# Redesigning a minibinder against a PSP1 C-terminal domain

The target is a PSP1 C-terminal domain-containing protein from a Planctomycetaceae bacterium.

Target sequence: MAVDLLVRYGVIPEVGRFPCGAEMAANRGDRVVVQTERGPQLGVVLQSLRAASTGAADAGGSAESEEGARVLRLASADDLRQAETLRQEAQSGFSRWQRQFVDWNLQLELLDLEWTLDRGKLVVYVLGGRGPDTTRLALLAAASGQASIEVQPVSTEGLVPLERSGGGCGSGGCGCSH

Starting binder: MSLEEAKEEAKKVLKKLIEEGKIKPVYPDEDEEEEGYYLVTIVIKVDGKPYIFRFEGEDPDNLKIKVLQ

Folding the sequences together gives this model.
């Protein structure tokens, strides 16, 4: 039967619940590649759960309904090597990004950097809540031709939710059309 | 000293959050026969430097701590 996996992923970690194919024999402690909103990411299985019986509610166009959240595969040796390479690559850029914040006159504090497994997105973790400088960082990075980035704010109690596709009041959301 | 100071502060913050009921386990389904799983990230700044701690496990009174940065 199909199951869901609880997976810890990300260098400043999160836990997500990911649908998993019945034929995949994934156990606690196994390394898996999961599809997240950022792209494919390496994670660790925490628990195996019965598949959610929520049915039609998920058909509401969530990320799950397109390239939705799911377990893609057990991590191969190549996946693990790629993840390590990408981790080293991200870490080698830490000082360069710190200098870039200063050069762009941004009052942000860099916590960490993380590539998705496909190099499709660089996650830039910064301390604090969402604010004008986090928005300016995203705009300046895009304007400078840097890799596709996602600025992830981190509060003292964990990740601050992103407002891109899921933030109902975002660029065209509630209350703002008036 | 700074790391050890930050680590002890993170433990205090964790304990307080648990006592205040602000830390919720990541539960499987509603028919769970097992304890949930906890993953808590806490950031402590000491002398302007942020330290990032991960606490995780199945027992909220005995979570494993790891320094992420």
């Amino acid at each position: 039967m199909a199951v869901d996996l609880l997976v810890r992923y990300g260098v400043i970690p999160e836990v997500g619940r990911f649908p998993c194919g019945a034929e995949m024999a994934a156990n606690r402690g196994d390394r898996v590649v999961v599809q997240t909103e950022r792209g494919p990411q390496l994670g660790v299985v925490l628990q195996s759960l019965r598949a959610a019986s929520t049915g039609a509610a998920d058909a509401g166009g969530s990320a799950e309904s397109e390239e939705g959240a799911r377990v893609l595969r057990l991590a191969s040796a190549d996946d693990l090597r790629q993840a390590e390479t990408l981790r080293q690559e991200a870490q080698s850029g830490f000082s360069r990004w710190q200098r870039q914040f200063v050069d762009w006159n941004l009052q942000l504090e860099l916590l960490d950097l993380e590539w998705t497994l496909d190099r499709g997105k660089l996650v830039v973790y910064v301390l604090g809540g969402r604010g004008p400088d986090t928005t300016r960082l995203a705009l300046l990075a895009a304007a400078s031709g840097q890799a596709s980035i996602e600025v992830q704010p981190v509060s003292t109690e964990g990740l601050v939710p992103l407002e891109r596709s899921g933030g109902g009041c975002g660029s065209g959301g509630c209350g703002c059309s008036h | 000293m700074s790391l050890e100071e930050a680590k002890e502060e993170a433990k205090k913050v964790l304990k307080k959050l648990i006592e205040e009921g602000k830390i919720k386990p990541v539960y499987p389904d509603e028919d769970e026969e097992e304890e949930g799983y906890y993953l808590v990230t806490i950031v402590i700044k000491v002398d302007g430097k942020p330290y990032i701690f991960r606490f995780e496990g199945e027992d909220p009174d005995n979570l494993k701590i790891k320094v992420l940065q």

All structures and mutational effects here were predicted by computation, not measured.

## Round 1: L17→K, Y27→K, L39→E

The binder's helical L17 lay against target E157, loop residue Y27 grazed target R17 and L49, and L39 in the first strand covered target P13, E14 and V15. The mutant's predicted interface was far worse than the starting design's. No reliable pose emerged. Charging two nonpolar contact residues may have been costly, but the three effects could not be separated.

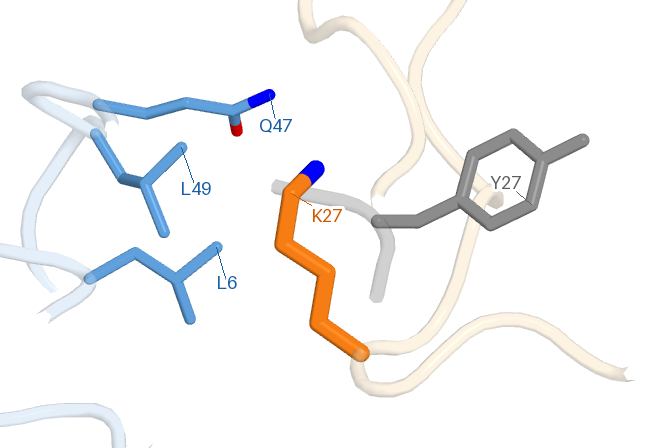
Y27→K near target L6, Q47 and L49, with the old side chain gray, the new one orange and target residues blue. Dashes in these pictures mark polar contacts in a single prediction; the text counts only contacts that most of the models share.

## Round 2: L39→G, T41→I, I42→L

Along the binder's first strand, L39 covered target P13–V15, T41 skimmed target I12, P13 and T156–G158, and I42 just reached target T156. Together the mutations were likely a large setback. Again there was no dependable pose. Glycine was the natural suspect, since it removes a packing side chain and favors strands poorly.

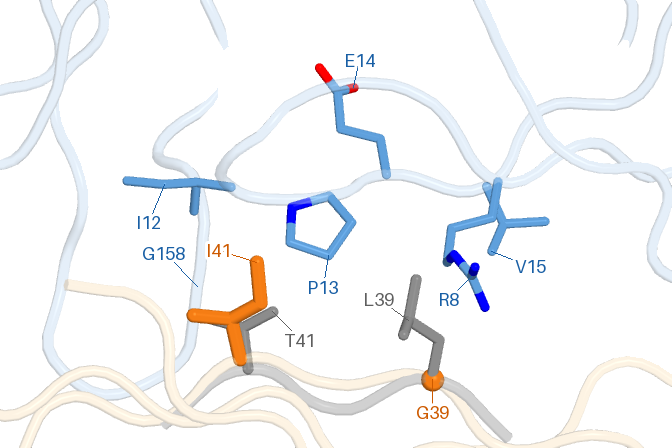
T41→I and L39→G laid onto the earlier pose, with target R8, I12–V15 and G158.

## Round 3: L39→V, L68→D, Q69→L

Binder L39 and L68 both touched target P13, while Q69 hydrogen-bonded to the backbone of target L111. Predicted affinity decreased. In a shifted pose, V39 reached only target V15, and positions 68 and 69 lost steady contact. Uncovering P13 probably outweighed a new hydrogen bond from binder R54 to the target's V11 backbone.

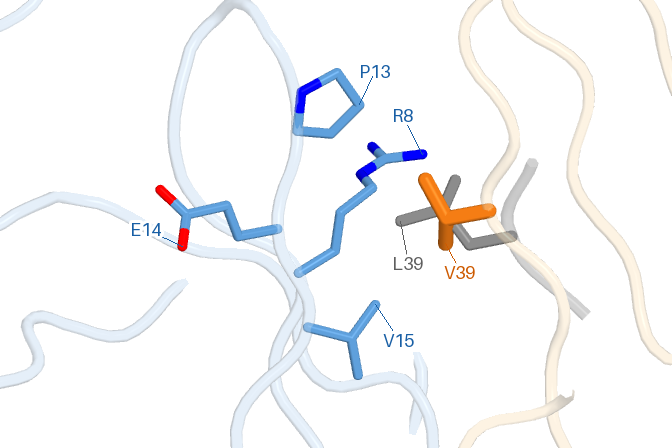
L39→V beside target R8, P13, E14 and V15.

## Round 4: Y37→I

Y37, in a binder loop, rested on target L46. Judged against the incumbent, still the starting design, isoleucine diminished predicted binding. It kept L46 and added target L6, so the contacts did not explain the loss.

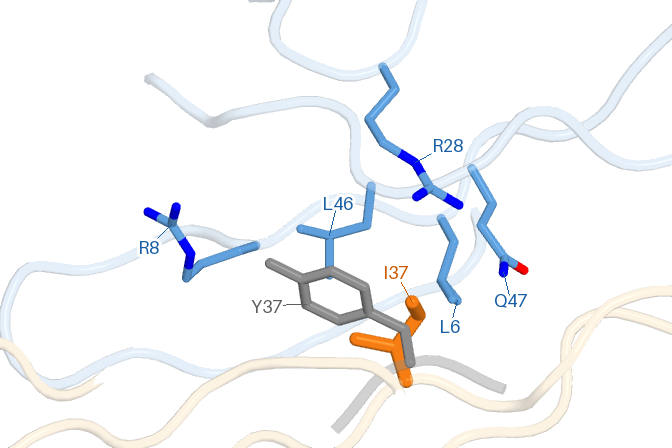
Y37→I among target L6, R8, R28, L46 and Q47.

## Round 5: P28→A, D31→E, L68→F

Binder P28 brushed target R17 and L49, D31 had no steady partner, and L68 sat on target P13. The modelled interface was worse than the incumbent's. The pose moved, and although binder Y37 gained target V15, none of the new residues held a contact. Losing P13 at position 68, or proline's stiffening of the loop, could have contributed.

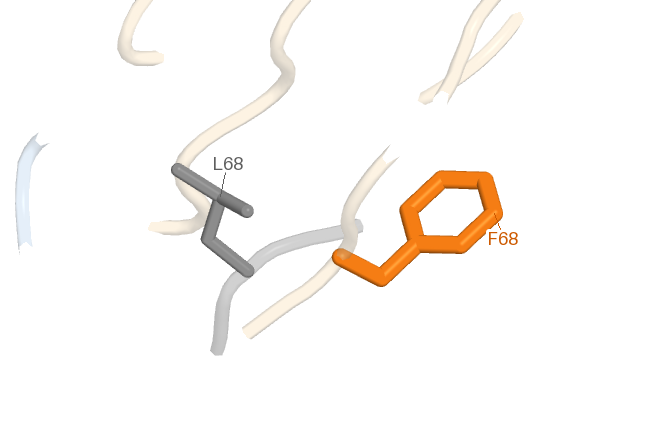
L68→F, with the old binder laid onto the new pose and no target residue near enough to draw.

## Round 6: T41→V

Binder T41 lay loosely between target I12 and P13 and the T156–G158 loop. This mutation was likely a large improvement, and it gave a new incumbent. V41 packed against target P13 and G158 and made a backbone hydrogen bond with G158, extending the pairing already present between binder V43 and target T156. Valine has threonine's shape, with a methyl replacing the hydroxyl. That presumably suited the nonpolar site and let the backbones close up.

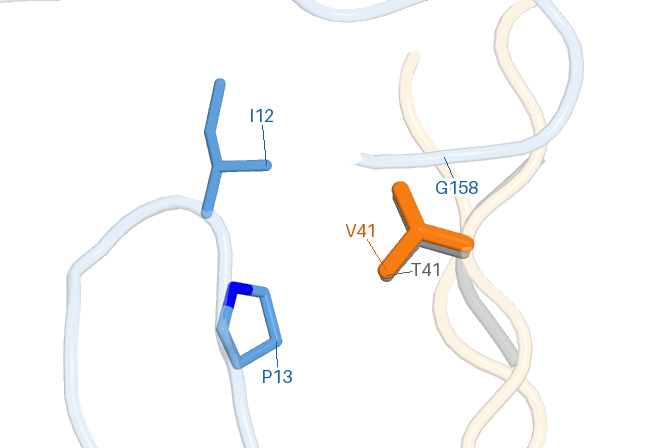
T41→V with target I12, P13 and G158.

## Round 7: E35→R, V40→Q, R54→M

Binder E35 grazed target Q47, V40 had no steady contact, and R54 in the second strand lay on target P13 and R8, close to the latter's like charge. Predicted affinity increased, and all three mutations were carried forward. M54 preserved the packing without the repulsion, Q40 hydrogen-bonded to the backbone of target E157, and R35 found no lasting partner. Binder Y27 also settled onto target V15 and G16. Both M54 and Q40 offered plausible explanations, but neither was tested alone.

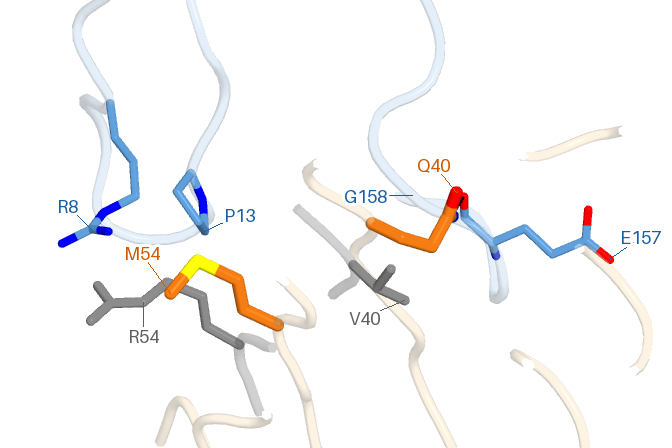
R54→M and V40→Q with target R8, P13, E157 and G158.

## Round 8: E58→Y

Binder loop residue E58 formed a salt bridge with target R28 and a hydrogen bond with target Q47. Relative to the incumbent, tyrosine left predicted binding about unchanged, and E58 stayed. Y58 packed on and hydrogen-bonded to R28, and also bonded to the target's L46 backbone, apparently compensating for the lost charge pair.

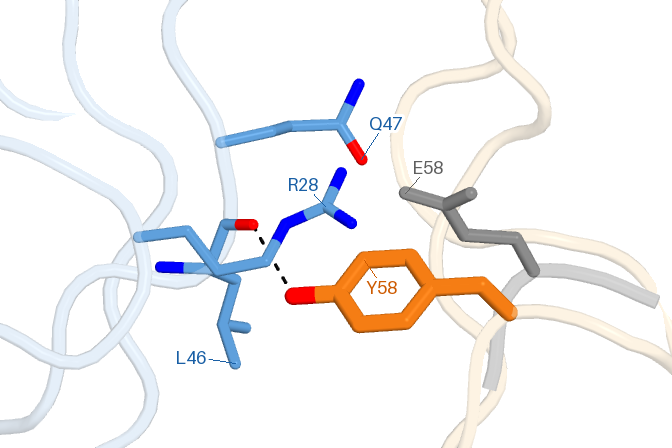
E58→Y beside target R28, L46 and Q47.

## Round 9: E9→L, K45→R, D61→Q

Binder K45 paired with target E109 and leaned on target L127, whereas E9 and D61 had no steady contacts. The predicted interface was far worse than the incumbent's. The binder docked differently, with R45 lacking the salt bridge and scarcely reaching L127. Positive charge alone may not suffice here, though the other mutations could have acted through the fold.

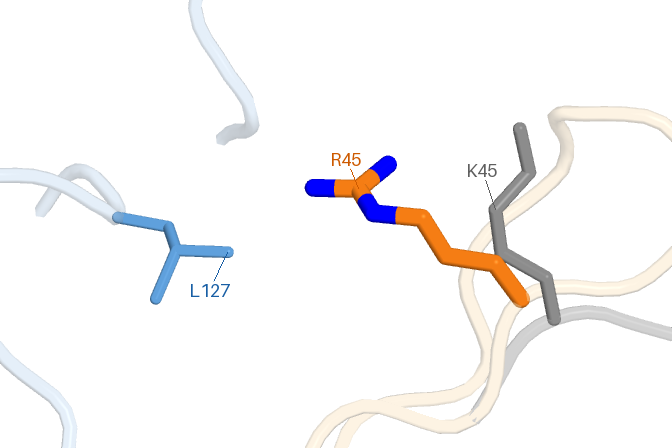
K45→R near target L127, with the old binder laid onto the new pose.

## Round 10: L17→R, K45→Y, L68→I

Binder L17 touched target E157, K45 engaged target E109 and L127, and L68 met target P13. The combination was likely a major setback. All those partners were retained, and R17 added a hydrogen bond to the target's T156 backbone. However, Y45 replaced the salt bridge with a neutral hydrogen bond, binder Q40 lost its bond to E157, and V41 left target I12. These losses may have added up.

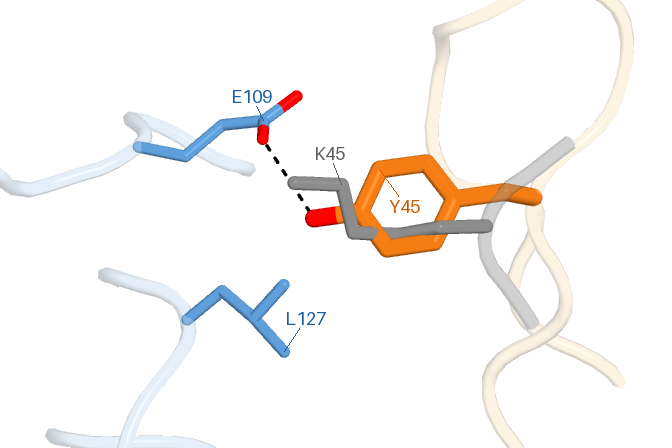
K45→Y with target E109 and L127.

## Round 11: L17→F, L39→T, P50→L

Binder L17 rested on target E157, L39 spanned target R8, P13 and V15, and P50 lay against target E109 and L111. Computed affinity fell sharply. The pose shifted, with F17 still on E157 and T39 touching only V15. L50 gained target L127 as binder K45 lost it, suggesting competition for that surface. The shorter reach at position 39 may also have hurt.

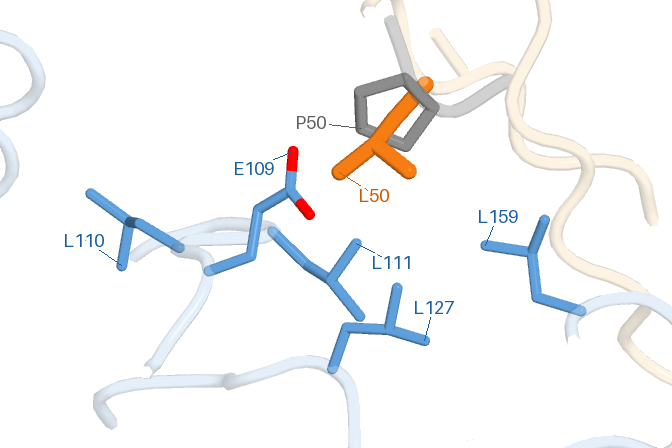
P50→L among target E109, L110, L111, L127 and L159.

## Round 12: Y27→D

Binder Y27 now lay across target L6, V15, G16 and R17. Compared with the incumbent, aspartate made no real difference to predicted binding and was not adopted. D27 kept only target R17 but formed a salt bridge with it, which seemingly offset the lost aromatic packing.

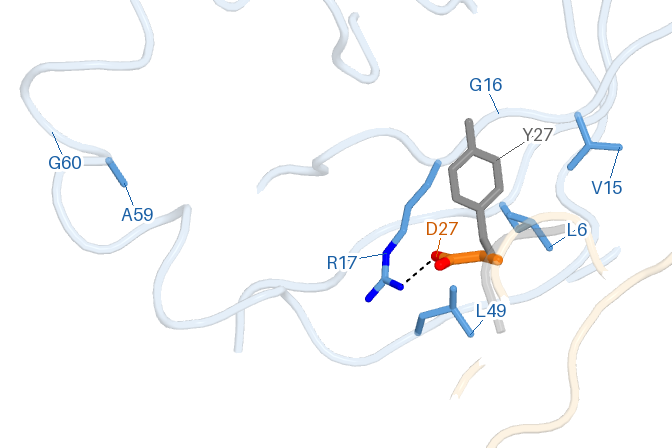
Y27→D with target L6, V15, G16, R17 and L49.

## Round 13: D59→P

Binder loop residue D59 made no steady target contact. The mutant's predicted interface was worse than the incumbent's. Proline made no contact either, but binder E58 lost its hydrogen bond to target Q47, and L39 and E56 stopped packing on target R8. A constrained backbone may have displaced these residues.

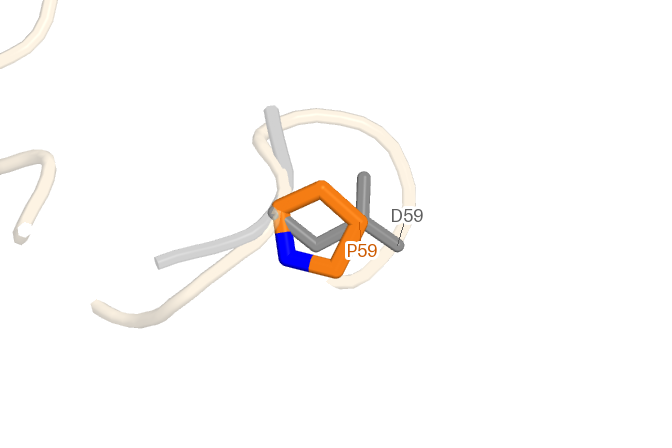
D59→P, with no target residue close enough to draw.

## Round 14: V26→I, L39→E, E56→R

Binder V26 touched target V15, L39 covered target R8, P13 and V15, and E56 formed a salt bridge with R8. This set was likely a large step backward. I26 added target L6, while binder Y27 lost L6, V15 and G16. E39 paired with R8 but abandoned P13, and R56 brought positive charge next to R8. Repulsion and lost packing probably outweighed the new salt bridge.

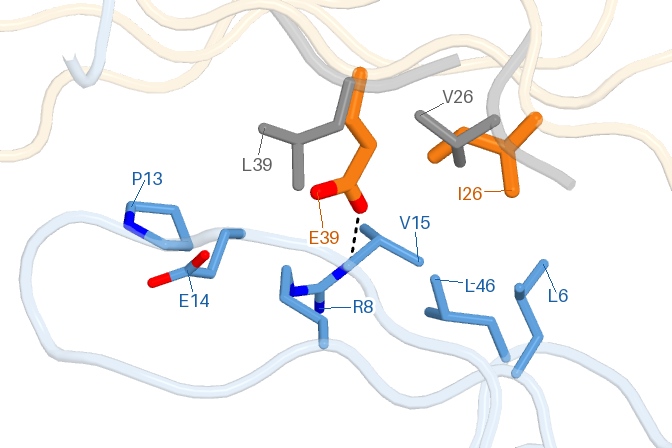
L39→E and V26→I with target L6, R8, P13–V15 and L46.

## Round 15: V41→T, V43→S, I52→P

Binder V41 and V43 paired with the backbone at target G158 and T156, and packed on I12, P13 and L127. Binder I52 covered target I12 and L111. Predicted affinity dropped steeply. Both backbone bonds vanished, P52 lost contact, and binder K45 let go of target E109. Reversing round 6 probably contributed, as could a polar serine and a strand-breaking proline.

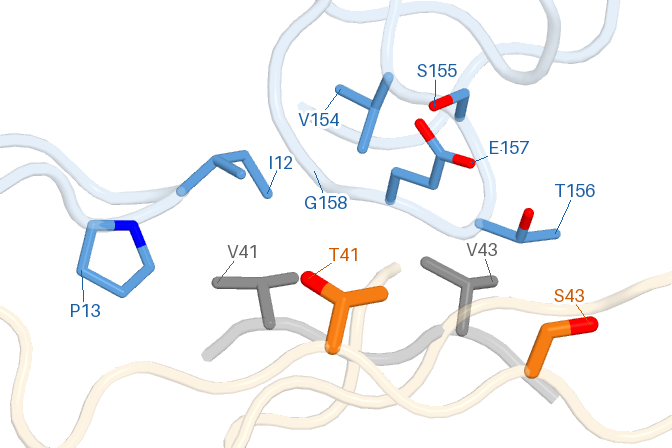
V41→T and V43→S beside target I12, P13 and V154–G158.

## What this target wants from a binder

The best design came from round 7. It carried E35→R, V40→Q, T41→V and R54→M, and was predicted with confidence to form a far better interface than the start.

Final binder: MSLEEAKEEAKKVLKKLIEEGKIKPVYPDEDEEERGYYLQVIVIKVDGKPYIFMFEGEDPDNLKIKVLQ

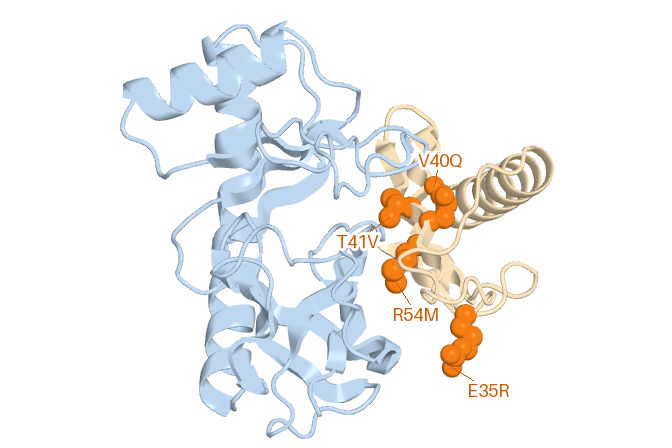
The final complex, with the target pale blue, the binder pale orange and the changed side chains as orange spheres.

The predictions favored a binder strand paired with the target's T156–G158 backbone, with valines at 41 and 43. V41 was the only gain isolated by a single mutation. Around it, nonpolar binder residues L39, I52, M54 and L68 covered the target's I12, P13, V15 and L111, while L17 and Q40 met target E157. Every variant replacing L17, L39, K45 or L68 fared worse, though always alongside other mutations.

At the edges, the best model paired opposite charges: binder K45 with target E109, E56 with R8, E58 with R28, and D29 and D31 with R50. Tyrosine or aspartate served about equally at binder position 27, as did glutamate or tyrosine at 58. The predictions argued against threonine at 41, isoleucine at 37 and proline at 59. Less directly, they disfavored positive charge near target R8, short or polar residues at 39, and glycine or proline within the contacting strands.